# Exploring mutations in a minibinder against EphG

The target is the epoxide hydrolase EphG.

Target sequence: MTLADAPSTPVATEDPVAVASRFLDLLMAGDLDAAADLLAPDVIYINVSLPKIVGRERVRKVAKATLGRPSAGFEVYIHATGADGHVALNERTDVLTVGPFRTQFWVYGRFEVVDGQITVWRDSFDWLNITLASLRGLAGIAIPALRAKPPVA

Starting binder sequence: DEKEIEKLFDKIRKILEKLEKLIDKALDSDDDDDDRLSNLLIFYQSFESQYQFAKVIFKSGNVKDKFLKKILKKLLKIGEEFLKIEEEAEKLFQ

The two are predicted to dock like this:
């Protein structure tokens, strides 16, 4: 089939919603290198609770250090999606598991997609929800006696 | 009161800036410890979240300044201790 001079219909790899959803699916599957390959080399990752991270290789390193751990799990439940040009928006629930800890929170994601690659990935969170989850994590770090440890002589 | 609270916020923001530099350095390192990078990110996330939530409480005016100062001083102390540990650890790996 020729594109018949009507290429206003985007190629599936350029559909920002499809690209963003595939990226999240790959992260959830633990296919971290495949997920990173959907990022532009100069991708800008903005997470409200992290410093801005620029560069695909930096984001790959973050993903491997966090989601690549044997005890880590990541689940994504997309509730709604929308698009505006090259921008995909999604409302989702993310679940991050690290050993015995399970953190579940709502996320509003913004993905800018150019030539089938994500150039901007911005996740926004409710500050109260993140703060409560963070306080529990901090308590275990700041006061080691609160951690369950086997006795050692 | 409000001037002291603003100074505490500024000190905590300075700690966040130093943590960002440590994270940048870890991200650019060829063989940095994944555990250290993970710990820096987890601490930063938690510390940033509490800083931002405290700013929301301050702007709301719904919490007494004395209570907010107490929280901010504790947060500052925790941040300073974490930085001290991470900066000494960095020296050991040079």
């Amino acid at each position: 089939m020729t594109l018949a001079d009507a290429p206003s219909t985007p190629v599936a790899t350029e559909d920002p919603v499809a690209v963003a959803s595939r990226f999240l699916d790959l992260l959830m599957a633990g296919d971290l290198d495949a997920a990173a390959d959907l990022l532009a080399p100069d991708v800008i990752y903005i997470n409200v609770s992290l410093p801005k991270i620029v560069g695909r290789e930096r984001v790959r390193k973050v993903a491997k250090a966090t989601l690549g751990r044997p005890s880590a799990g990541f689940e994504v439940y997309i509730h709604a999606t929308g698009a505006d040009g090259h921008v995909a928006l999604n409302e989702r629930t993310d679940v991050l598991t690290v050993g015995p800890f399970r953190t579940q929170f709502w996320v509003y994601g913004r993905f800018e997609v150019v030539d089938g690659q994500i150039t901007v990935w911005r996740d926004s969170f409710d500050w109260l929800n993140i703060t409560l989850a963070s306080l529990r994590g901090l308590a275990g770090i700041a006061i080691p006696a609160l951690r369950a440890k086997p006795p050692v002589a | 009161d409000e001037k002291e609270i603003e100074k505490l916020f500024d000190k905590i923001r300075k700690i966040l800036e130093k943590l960002e530099k440590l994270i940048d350095k870890a991200l650019d390192s060829d063989d940095d410890d994944d555990d250290r990078l993970s710990n820096l990110l987890i601490f930063y996330q938690s510390f940033e979240s509490q800083y931002q939530f405290a700013k929301v409480i301050f702007k709301s005016g719904n919490v007494k300044d004395k209570f907010l100062k107490k929280i901010l001083k504790k947060l500052l102390k925790i941040g300073e201790e974490f930085l001290k540990i991470e900066e000494e650890a960095e020296k050991l790996f040079q």

Every statement about binding comes from a computed assessment of a predicted interface, so neither structures nor outcomes are measured.

## 1. Q45F

The Q45F mutant is predicted to bind far more tightly than the starting design and becomes the best design so far. On binder helix 2, Q45 touches only target S49, whereas F45 reaches target L50, F125, W127 and I130. These nonpolar side chains probably suit an aromatic ring much better than a polar amide. Other contacts shift too: binder L27, for example, gains target V62, while binder D34 loses target A65.

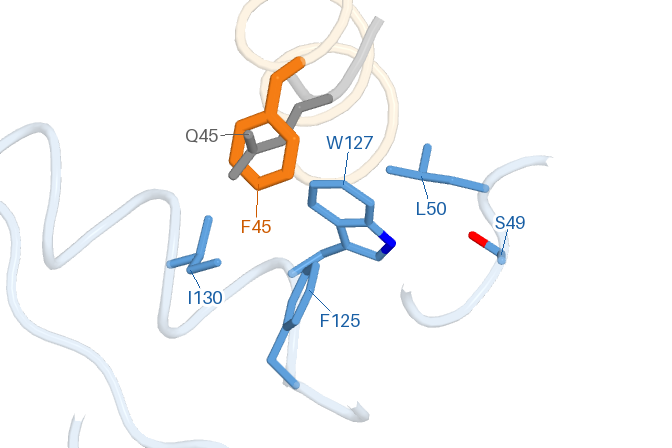
Q45F, with the old side chain in gray, the new one in orange, and target S49, L50, F125, W127 and I130 in blue. Each close-up shows one of several predicted models, with close polar atoms joined by dashes; the description keeps to bonds found in a majority of the models.

## 2. S38F

With S38F added on helix 2, predicted affinity is higher, and the mutation is kept. The serine hydrogen-bonds to target R69 and the backbone of target A65. Phenylalanine gives up those bonds but lies against both residues and target T66, suggesting that broader packing is worth more here. Binder D34 also regains target A65, and binder D35 forms a salt bridge with target R69.

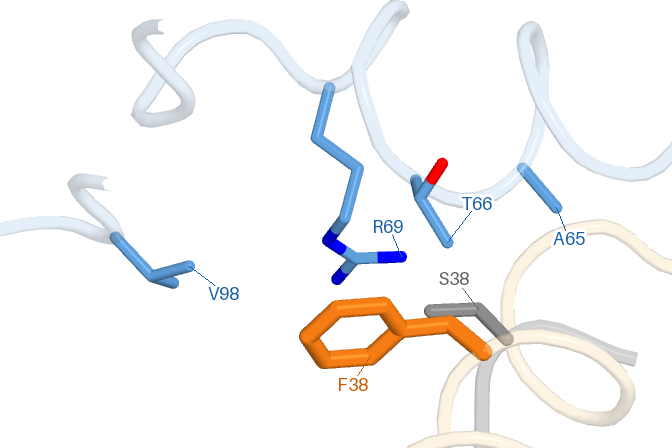
S38F beside target A65, T66, R69 and V98.

## 3. E48Q

E48Q, on helix 2, leaves predicted affinity essentially unchanged and is not carried forward. Glutamate and glutamine have similar shapes, and both rest against target L50 and W127, so the negative charge seems dispensable.

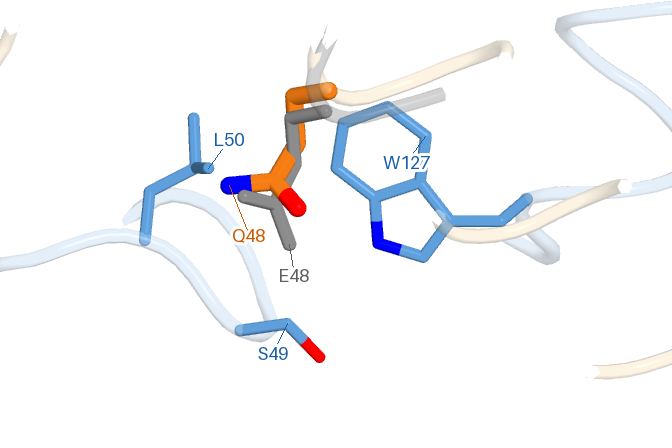
E48Q with target S49, L50 and W127.

## 4. D34F

D34F is predicted to be severely damaging and is dropped. Binder D34 sits early in helix 2, against target A65. The mutant cannot be placed reliably on the target, so its contacts are unknown. A bulky ring may not fit here, or the aspartate may help stabilize the start of the helix.

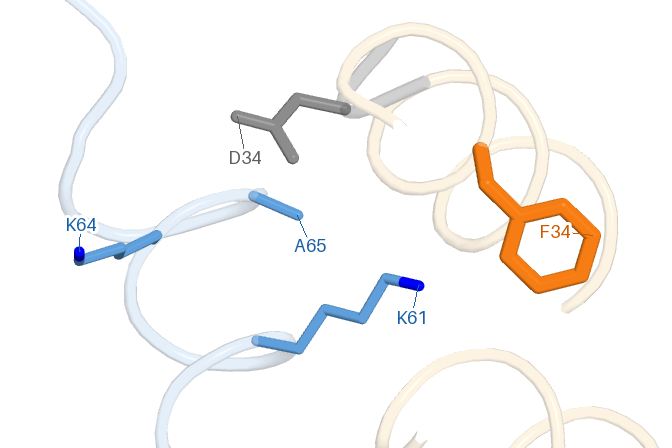
D34F laid onto the earlier design's pose, near target K61, K64 and A65.

## 5. L27V and F45I

Combining L27V on helix 1 with F45I on helix 2 gives a mutant predicted to bind far more weakly, and neither mutation is kept. Binder L27 touches target I53, R58 and V62; the shorter valine retains only R58 and adds a backbone hydrogen bond to target K61. Binder I45 keeps target L50 and W127 and picks up target S49, but loses F125 and I130. Both mutations shed nonpolar contacts, so either could be responsible.

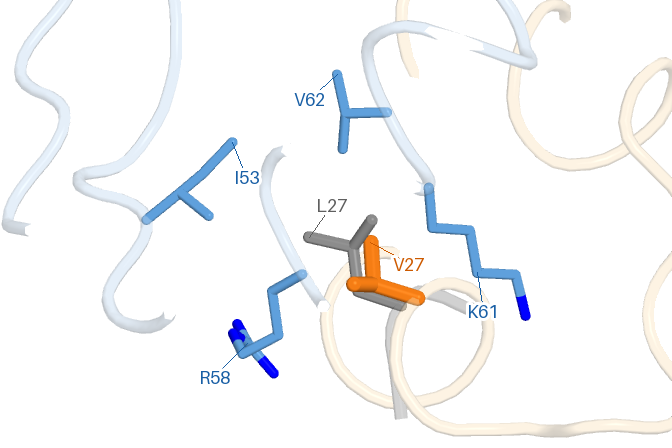
L27V among target I53, R58, K61 and V62.

## 6. D28S and L41M

With D28S and L41M together, predicted affinity is much lower, and the best design so far stands. On helix 1, D28S reduces a salt bridge with target R58 to a hydrogen bond. On helix 2, methionine touches target V62 as leucine does, while nearby binder F45 loses target F125. The missing charge pair or disturbed packing could explain the drop, but this mutant cannot separate them.

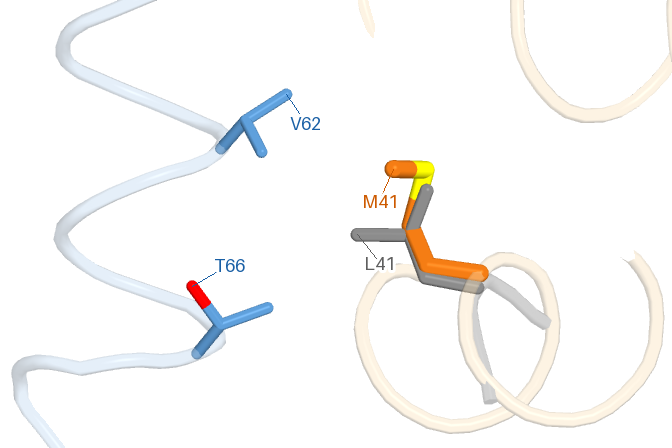
L41M next to target V62 and T66.

## 7. S49M and F53T

The helix 2 pair S49M and F53T is predicted to be advantageous, and both join the best design so far. Binder S49 touches target W127 and hydrogen-bonds to target T131, whereas the longer methionine stretches across target W127, I130, T131 and S134. Binder position 53 gives up target L128, and its new threonine contacts and hydrogen-bonds to T131. The pair plausibly works by widening the packing while preserving a polar partner for T131, though neither mutation is tested alone.

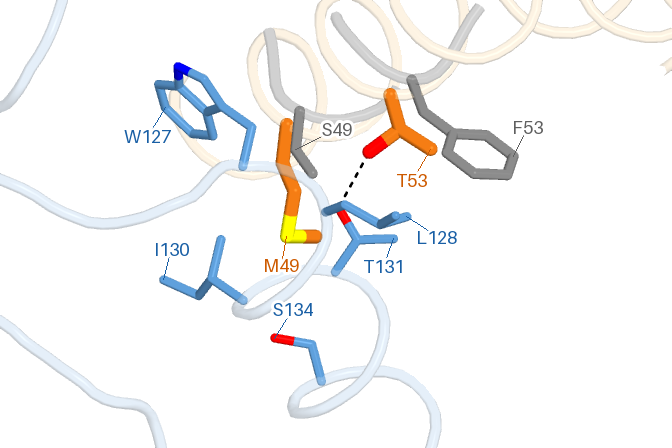
S49M and F53T with target W127, L128, I130, T131 and S134.

## 8. S29A

S29A is predicted to be tolerated, without a gain, so serine stays. This binder loop residue hydrogen-bonds to target K61 through its backbone. Alanine does the same, which probably explains why the swap matters little.

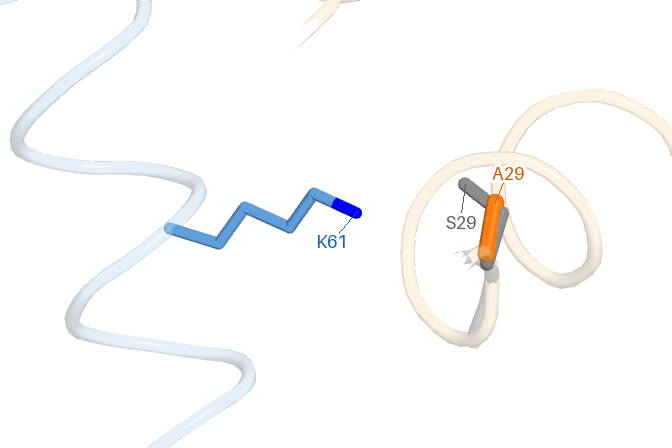
S29A alongside target K61.

## 9. V56R

The V56R mutant is predicted to bind about as tightly as the best design so far and is set aside. On helix 2, valine has no lasting contact with the target, while arginine forms a salt bridge with target D126. The cost of desolvating the charges and ordering a flexible side chain may cancel the attraction.

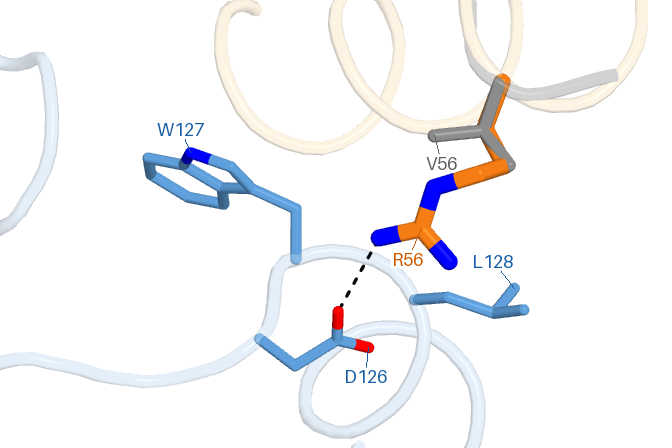
V56R near target D126, W127 and L128.

## 10. D34F

D34F, now in a binder carrying M49 and T53, again makes predicted affinity far lower and is discarded. Aspartate touches target A65, but the phenylalanine mutant has no dependable modelled placement. The repeat suggests a problem independent of the changes further along helix 2.

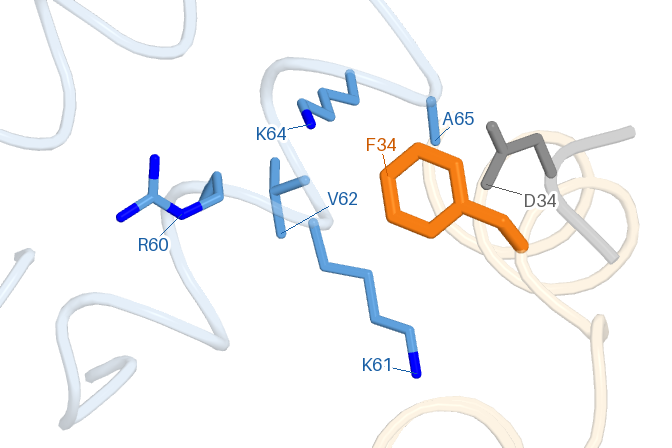
D34F overlaid on the earlier design's pose, with target R60, K61, V62, K64 and A65.

## 11. L37G and E48R

Together, L37G and E48R on helix 2 are predicted to be highly damaging, and neither is retained. Beforehand, binder L37 lies against target K61 and A65, and binder E48 against target L50 and W127. The mutant's position is too uncertain to assign contacts. Glycine removes a packing side chain and tends to destabilize helices, while arginine reverses a charge and adds bulk, so either or both may be at fault.

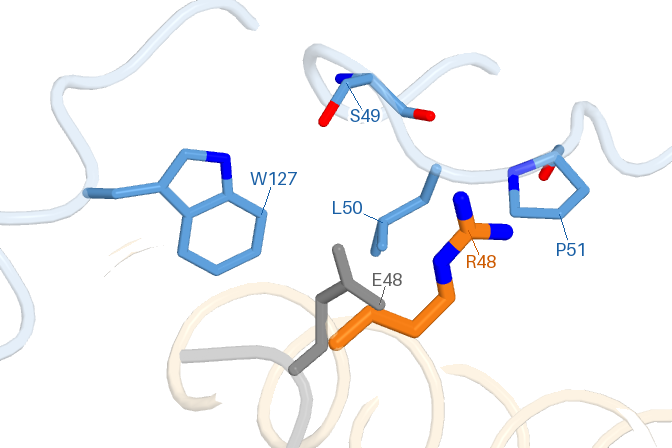
E48R placed on the earlier design's pose, beside target S49, L50, P51 and W127.

## 12. L27K

The L27K mutant is predicted to bind much more weakly, so leucine remains on helix 1. It nestles among target I53, R58 and V62, whereas lysine yields no trustworthy model of the complex. A positive charge probably fits poorly between two nonpolar residues and an arginine.

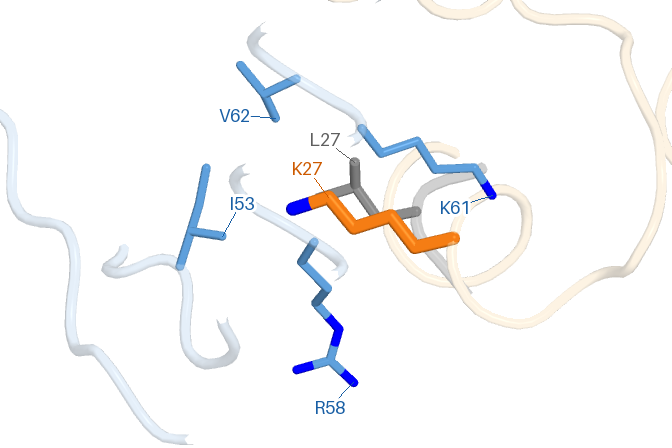
L27K laid onto the earlier design's pose, among target I53, R58, K61 and V62.

## 13. A26L and E87D

With A26L and E87D, predicted affinity holds steady, and the pair is not adopted. On helix 1, binder position 26 keeps its backbone hydrogen bond to target K61, and leucine adds no contact. On helix 3, neither acidic residue at position 87 engages the target consistently.

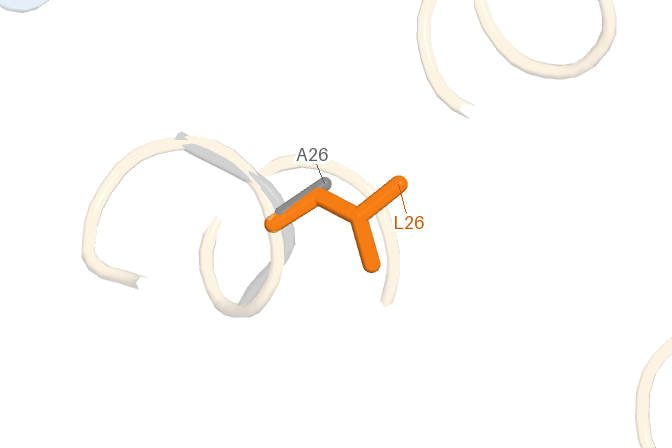
A26L, with no target residue close enough to be drawn.

## 14. Y44R

Y44R, on helix 2, is predicted to be neutral, and tyrosine is retained. Tyrosine touches target L50; arginine touches both L50 and target P51, while binder E48 gains a hydrogen bond to target S49. Arginine's hydrocarbon stem may stand in for the ring, but the extra contacts bring no predicted benefit.

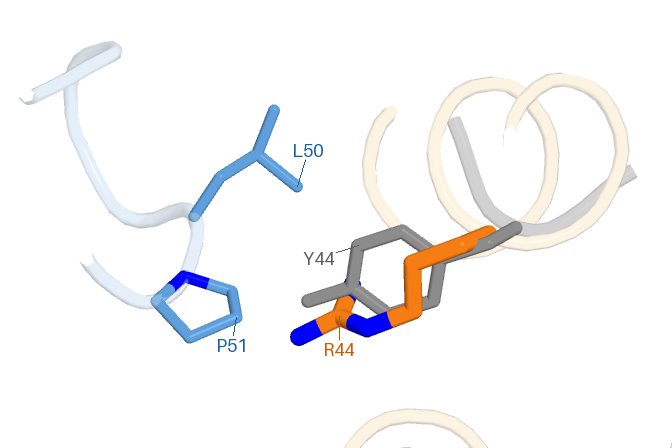
Y44R beside target L50 and P51.

## 15. E20M

E20M on helix 1 makes little difference to predicted affinity and is left out. Both side chains touch target P51. Elsewhere, binder D32 gains a salt bridge with target K61 and binder L27 loses target I53, changes that may offset each other.

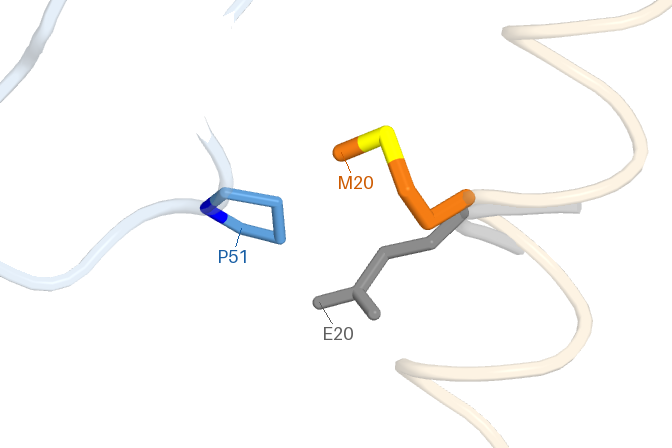
E20M next to target P51.

## 16. L27A

With L27A, predicted affinity is far lower, and the mutation is rejected. The mutant's placement is unreliable, but alanine is probably too short to span target I53, R58 and V62 as leucine does. Alongside L27K and the mutant containing L27V, this suggests that the position needs both reach and nonpolar character.

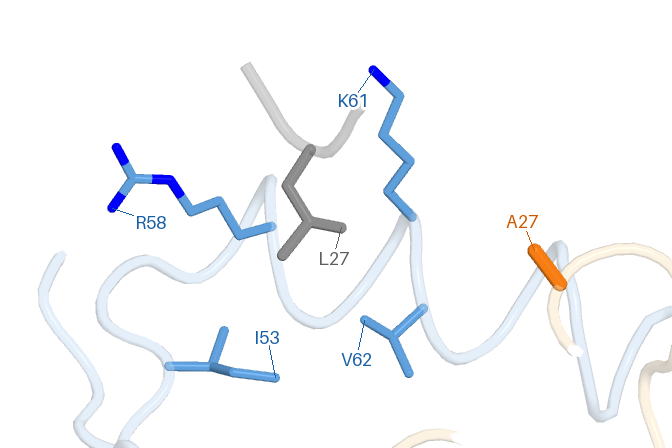
L27A overlaid on the earlier design's pose, with target I53, R58, K61 and V62.

## The final design

The best design overall carries Q45F, S38F, S49M and F53T. It is predicted to bind far more tightly than the starting design, and its interface is modelled with confidence.

Final binder sequence: DEKEIEKLFDKIRKILEKLEKLIDKALDSDDDDDDRLFNLLIFYFSFEMQYQTAKVIFKSGNVKDKFLKKILKKLLKIGEEFLKIEEEAEKLFQ

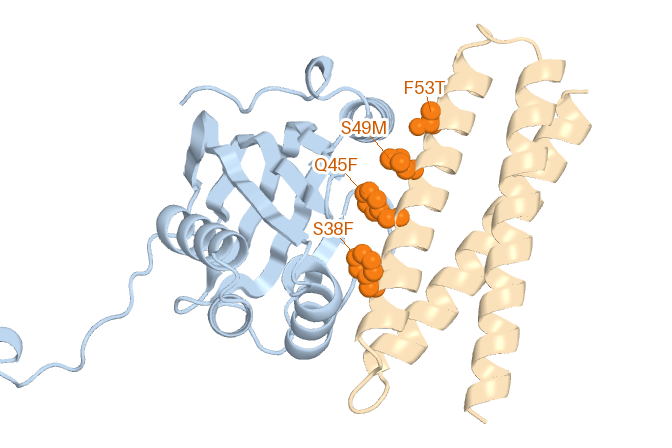
The whole final complex, with the target in pale blue, the binder in pale orange, and side chains that differ from the start as orange spheres.

## What EphG wants from a binder

The predictions favor large nonpolar side chains at particular sites on binder helix 2. F45 gives the largest gain, against target L50, F125, W127 and I130, and F38 adds packing on target A65, T66 and R69. Binder M49 and T53 are favored as a pair, combining packing with a hydrogen bond to target T131. On helix 1, the predictions favor leucine at position 27, against target I53, R58 and V62.

They argue against lysine or alanine at binder position 27 and phenylalanine in place of D34. Keeping binder D28 for its salt bridge, and L37 and L41 for their packing, also looks prudent, although that evidence comes only from double mutants. The mutations at binder positions 20, 26, 29, 44, 56 and 87, like E48Q, are tolerated without benefit, so an added contact alone does not guarantee higher predicted affinity.